User: A tyrosine sits on a strand near the start of my target, a bacterial AraC-type arabinose-binding/dimerisation domain. How does this nanobody meet that surface?

Target: MIKAYKLYTDATGNSKVVKGYVPDRQHLPAHQLEFKETPSPAAYDWHPAPCLQYVLTLSGQLEFTTSAAQVFLLKPGDVLLAADLTGAGHKWRLLDDTPWRRAYIRLHSLEDAGFIEDQEQDPL

Starting nanobody: QVQLVESGGGLVQAGGSLRLSCAASGFTFEVWRMEWYRQAPGKEREGLWGTDPEGHGTRYADSVKGRFTISRDNAKNTVYLQMNSLKPEDTAVYYCNVLEYLRENIFQAYWGQGTQVTVSA

Co-folded model of the target and the binder:
């Protein structure tokens, strides 16, 4: 099991985050890969995800805030499914002196993501 | 309902001291992390200090090192920011927040209304 987070837009138009996982040894169809680096210090104000994508963090520690005021950290090795495609979305800031280095993997559809939400908690 | 009320702001001369208070209500247990922030006109909100449920403090801002100190009183659900050796650049609206635990690594933030601190030269 590979731990992952998913950003999504709820029925009221607010971005929220849920915890889940991606199954081991599963082939997932994908469209495009982009590597990106953002030097410290850095922050980016409110925005929705620009497209449906996985974000794989290779370096840097970030604080993410959703428009529903949920807060979580992304650290090296964390997997994020960005699916909050509408609304105010989220914002982030880089917490340390290490650049945020990551890979973006664009998906064709949410069904292709293979993300499984944790069963032990309901988002409220 | 979660409510946060900051108090203790005001006008003070440079070199002076203030103690800010943040009274929290709507919680029934000690699972929250409390933080102090400030926002000067035209600037982004800056994190200053945080404290965990056990009372351990973490300072986020180098600019307040040795001058500002966080403390908490769990019996009163109140967090304090002791501000010493105040400078004109400390002029800002000061906010507290609480981060309610939802699940591992995910928190819900609640913010107070803020209290104005003005430091005259």
């Amino acid at each position: 099991m590979i731990k992952a987070y998913k950003l999504y837009t709820d029925a009221t138009g607010n971005s929220k985050v849920v915890k889940g996982y991606v199954p081991d040894r599963q082939h997932l169809p994908a469209h495009q890969l982009e590597f990106k680096e953002t030097p410290s210090p850095a922050a980016y104000d409110w925005h929705p995800a620009p497209c449906l994508q996985y974000v794989l963090t290779l370096s840097g520690q970030l604080e993410f805030t959703t428009s529903a005021a949920q807060v979580f950290l992304l650290k090296p090795g964390d997997v994020l499914l960005a699916a909050d495609l509408t609304g105010a979305g989220h914002k982030w800031r880089l917490l340390d002196d290490t650049p945020w280095r990551r890979a973006y993997i664009r998906l064709h559809s949410l069904e292709d993501a293979g993300f499984i939400e944790d069963q032990e908690q309901d988002p409220l | 309902q979660v409510q946060l009320v900051e108090s203790g702001g005001g006008l003070v001369q440079a070199g002076g001291s203030l103690r800010l208070s943040c009274a929290a209500s709507g919680f029934t247990f000690e699972v929250w992390r409390m933080e102090w922030y400030r926002q000067a006109p035209g600037k982004e909100r800056e994190g200053l200090w945080g404290t965990d449920p056990e009372g351990h403090g973490t300072r986020y801002a180098d600019s307040v090192k040795g001058r500002f100190t966080i403390s908490r009183d769990n019996a009163k659900n109140t967090v304090y920011l002791q501000m010493n050796s105040l400078k004109p650049e400390d002029t800002a609206v000061y906010y507290c927040n609480v981060l309610e635990y939802l699940r591992e690594n995910i928190f819900q933030a609640y913010w107070g209304q803020g209290t104005q601190v003005t430091v005259s030269a």

Reply: All structures and outcomes here are model predictions, so experiments might tell a different story. Numbering is sequential along each chain, not by an antibody scheme.

That tyrosine, target Y5, hydrogen-bonds to N105 in the binder's CDR3. Binder F107 and A109 pair backbone to backbone with target V71 and A69, like an added strand, while binder E104 forms a salt bridge with target K19.

User: What do the binder substitutions F29N, D52E and I106V do?

Reply: They are predicted to improve binding, making this mutant the running best. In CDR3, I106 lay against target Y5, V17 and V18; the smaller valine rests on V17 and K19. N29 in CDR1 grazes target L124, and CDR2 position 52 still has no lasting contact. Binder R33 gains a salt bridge to target E63, though near the like-charged R93, and binder L99 settles against target V71. No single substitution can take the credit.

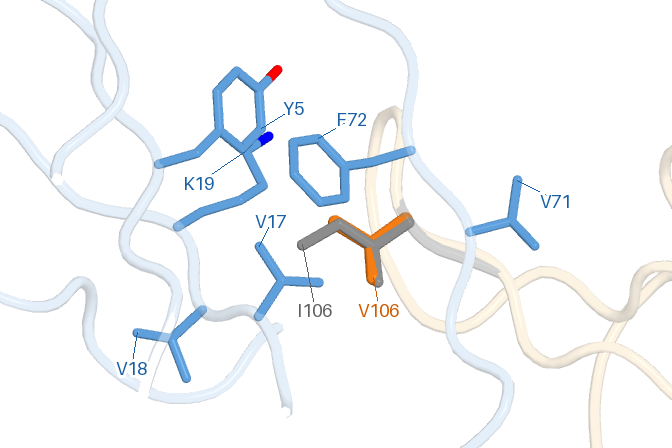
Binder I106V, with the old side chain gray, the new one orange, and target residues including Y5, V17 and K19 blue. Here and below, any dashes link polar atoms that lie close in one sampled model; only those that persist from model to model count as bonds in the text.

User: What about V106W with F107S?

Reply: Predicted binding is much weaker, with no reliable pose. Tryptophan may crowd valine's place beside target V17 and K19, and serine removes the ring lying against target V71.

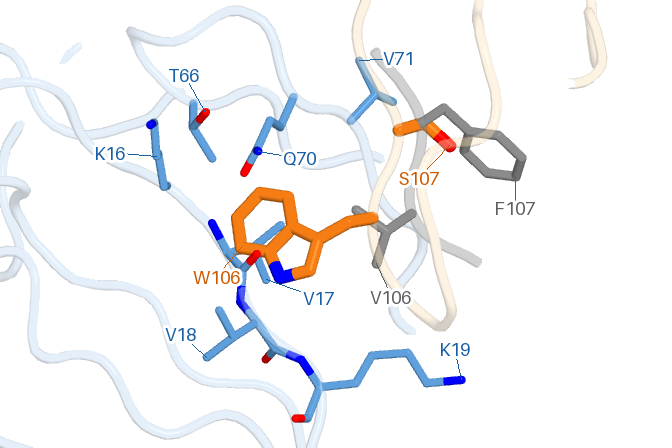
V106W and F107S laid onto the earlier pose, with target V17, K19 and V71.

User: And L99I with L102N, both in CDR3?

Reply: These are expected to hurt badly. The leucines lay against target V71 and Q70, respectively. Isoleucine branches closer to the backbone and asparagine is polar, so either might disturb that fit, but the mutant has no dependable pose to check.

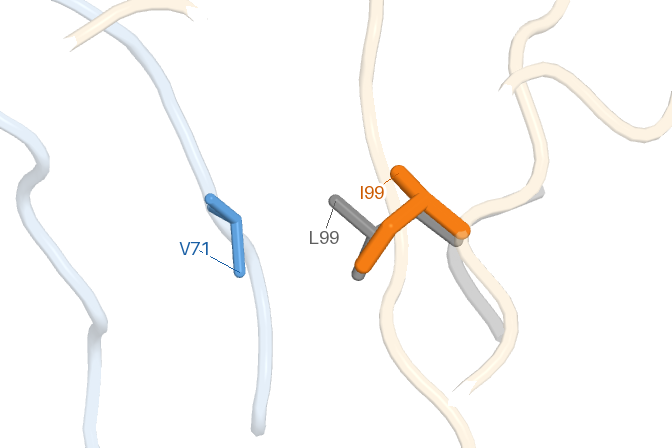
L99I laid onto the earlier pose, beside target V71.

User: Suppose N29F and E52D restore the starting residues, alongside Q108L and A109S.

Reply: That is predicted to impair binding severely, and the placement becomes uncertain. Binder Q108 hydrogen-bonded to the backbone of target A68 and A69, which leucine's side chain cannot do. Serine also adds polarity where A109 nestled against target A69. The reversions could contribute too.

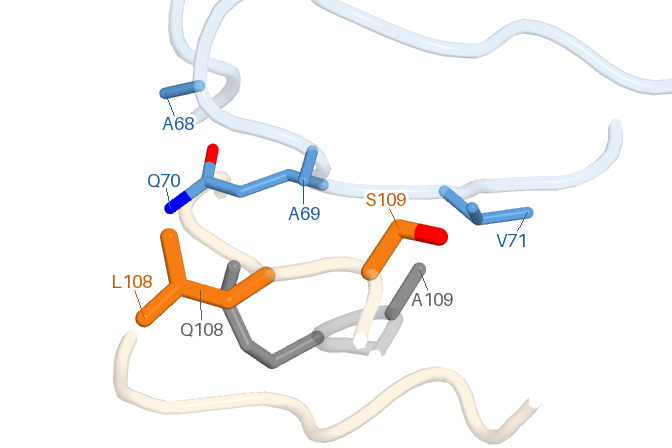
Q108L and A109S laid onto the earlier pose, with target A68, A69, Q70 and V71.

User: How does W49A with E54D fare?

Reply: Predicted binding is essentially unchanged, so the running best stays. Neither framework position 49 nor CDR2 position 54 holds a lasting target contact, before or after. Binder R33 leaves both target E63 and R93, suggesting that this mix of attraction and repulsion adds little overall.

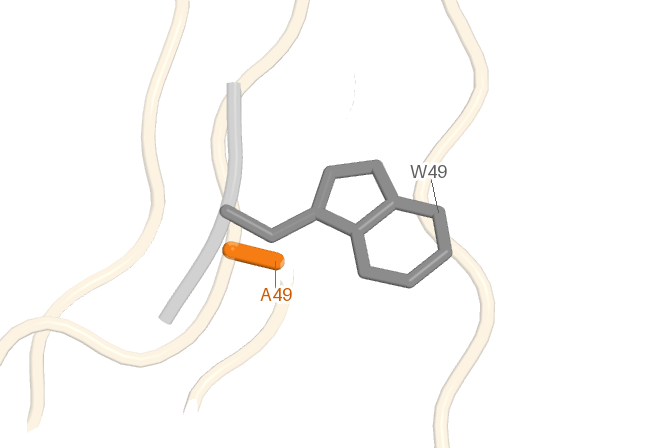
W49A, with no target residue close enough to draw.

User: What happens with N105Y and F107L?

Reply: Predicted binding drops sharply, and no trustworthy pose emerges. The compact amide of N105 hydrogen-bonded to target Y5 and the backbone of L73, an arrangement tyrosine probably cannot copy. Leucine stays hydrophobic but lacks phenylalanine's flat face for target V71.

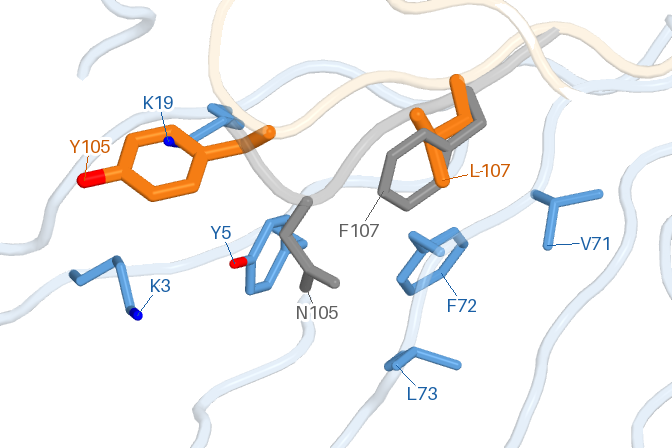
N105Y and F107L laid onto the earlier pose, with target Y5, V71 and L73.

User: And V106T with F107S?

Reply: The pair is expected to hurt greatly, leaving the pose unresolved. Threonine keeps valine's shape beside target V17 and K19 but adds a hydroxyl. F107S has now accompanied both bulky and small replacements at 106, casting suspicion on the lost ring without isolating it.

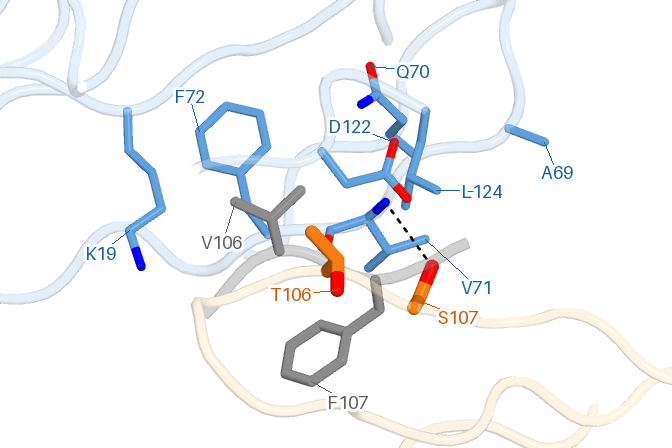
V106T and F107S, with target K19, Q70, V71 and F72.

User: What about N29Y, Y101W, N105D and F107N?

Reply: Predicted binding is far weaker, with no settled pose. Binder positions 29 and 101, both touching target L124 before, grow bulkier. Aspartate lacks the donor that N105 presumably offered the backbone of target L73, and N107 replaces the ring on target V71 with a polar group.

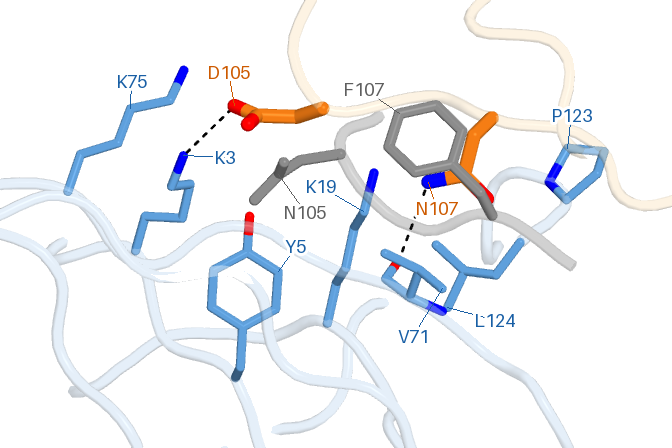
N105D and F107N, with target K3, Y5, K19 and V71.

User: How about E30D, G50S, P53K and Y101T?

Reply: These are expected to help, and all carry forward into the running best. Binder Y101 rested on target L124, whereas threonine makes no lasting contact. Positions 30 in CDR1 and 50 and 53 in CDR2 make none before or after. The contacts do not explain the gain.

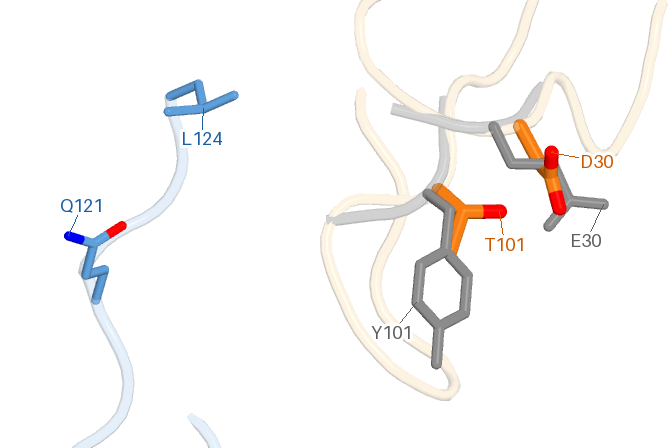
Y101T and E30D, with target Q121 and L124.

User: What do L102R, R103T, N105S and A109Y do?

Reply: They are predicted to impair binding heavily, and no credible pose remains. Binder L102 only brushed target Q70 and P123, but R103 leaned on target K19. Serine may be too short to link target Y5 and L73 as N105 did, and tyrosine may crowd the backbone pairing at target A69.

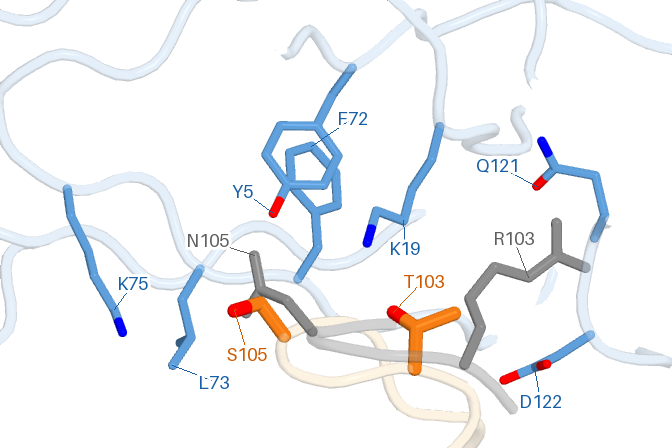
N105S and R103T, with target Y5, K19, F72 and L73.

User: And R103S with N105E?

Reply: Predicted binding is much weaker. Binder E105 keeps the hydrogen bond to target Y5 and gains a salt bridge with K3, but loses its hold on L73. Binder S103 no longer reaches target K19, E104 loses its backbone hydrogen bond there, and V106 shifts from K19 to Y5. The new charge pair apparently cannot offset these losses.

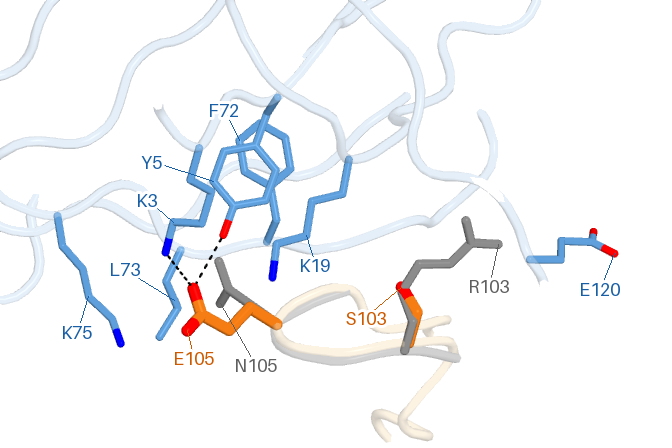
N105E and R103S, with target K3, Y5, K19 and L73.

User: What about T28I, R103P, N105P and F107S?

Reply: This set is expected to hurt severely, with no reliable placement. T28 in CDR1 had no lasting contact. The prolines remove side chains that met target K19, Y5 and L73 and may bend CDR3, while serine strips the ring from target V71.

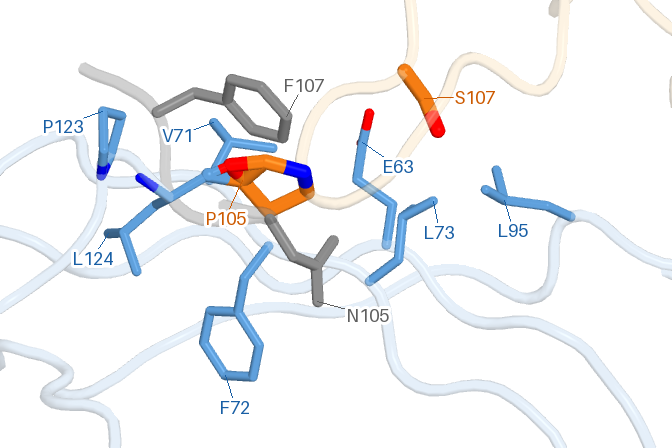
N105P and F107S, with target V71, F72 and L73.

User: How do L99G, N105L and F107M fare?

Reply: Predicted binding falls steeply, and the pose is uncertain. Leucine approximates N105 in size but cannot make its side-chain hydrogen bonds to target Y5 and L73. Methionine replaces the rigid ring on target V71 with a flexible chain, and glycine removes L99's light touch there.

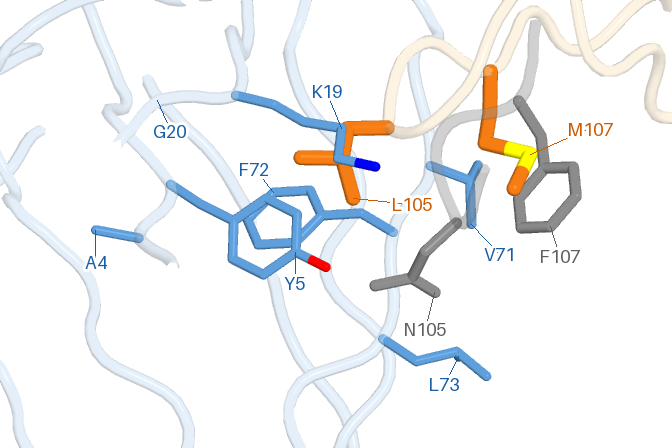
N105L and F107M laid onto the earlier pose, with target Y5, V71 and L73.

User: And L99R, L102I, E104R and F107H?

Reply: Together they are predicted to impair binding greatly. Binder H107 keeps both the backbone bond and the packing at target V71, and I102 only grazes the target. R104 retains its backbone bond to target K19 but loses the salt bridge, putting positive charge near a lysine. R99 pairs with target E63 yet sits near R93. Unfavorable charge placement is a plausible cause, though not an isolated one.

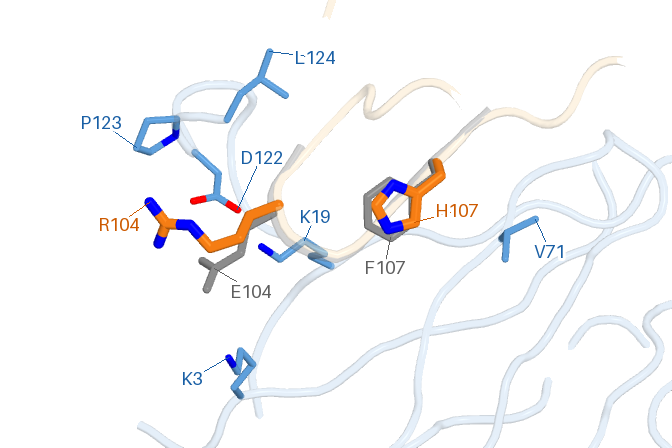
E104R and F107H, with target K19, V71 and nearby loop residues.

User: What about T51I with L102V?

Reply: Predicted binding is stronger, and both join the running best. CDR2 position 51 has no lasting target contact either way. Binder position 102 trades a faint touch on target Q70 and P123 for one on L124, which hardly explains the improvement.

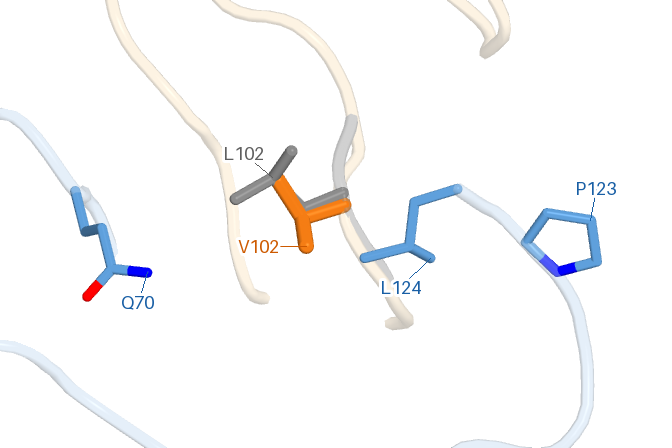
L102V, with target Q70, P123 and L124.

User: Which design is best overall, and what does this target want?

Reply: That last mutant is predicted to bind far more strongly than the start, with a confidently modelled interface. It carries F29N, E30D, G50S, T51I, D52E, P53K, Y101T, L102V and I106V.

Final nanobody: QVQLVESGGGLVQAGGSLRLSCAASGFTNDVWRMEWYRQAPGKEREGLWSIEKEGHGTRYADSVKGRFTISRDNAKNTVYLQMNSLKPEDTAVYYCNVLETVRENVFQAYWGQGTQVTVSA

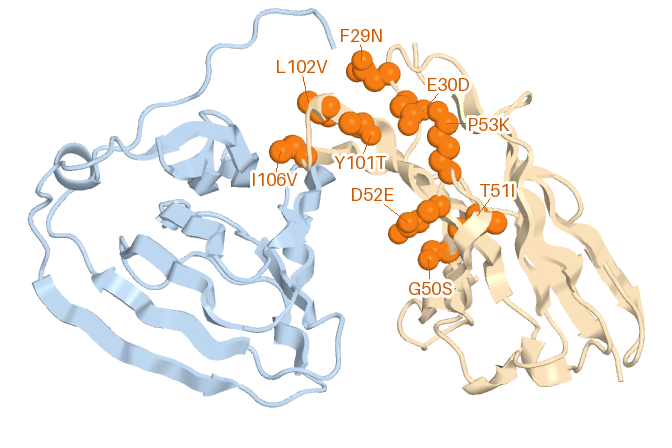
The final complex, with the target pale blue, the binder pale orange and side chains differing from the start as orange spheres.

The predictions favor a CDR3 that pairs with the target strand at A69 and V71, using a small A109, a hydrophobic ring at F107 and the amide of Q108 for the backbone of target A68 and A69. They favor N105 linking target Y5 and L73, and an acidic E104 and compact V106 at target K19. Around this core, binder L99 rests on target V71, R103 pairs with target E120, and N29 lies against target L124.

Avoid replacing binder N105 or F107, reversing the charge at 104, or trading backbone hydrogen bonds for a new salt bridge. Every mutant that did so has much weaker predicted binding, although each combines several substitutions. The predictions leave more freedom in CDR2 and for smaller side chains at binder positions 101 and 102.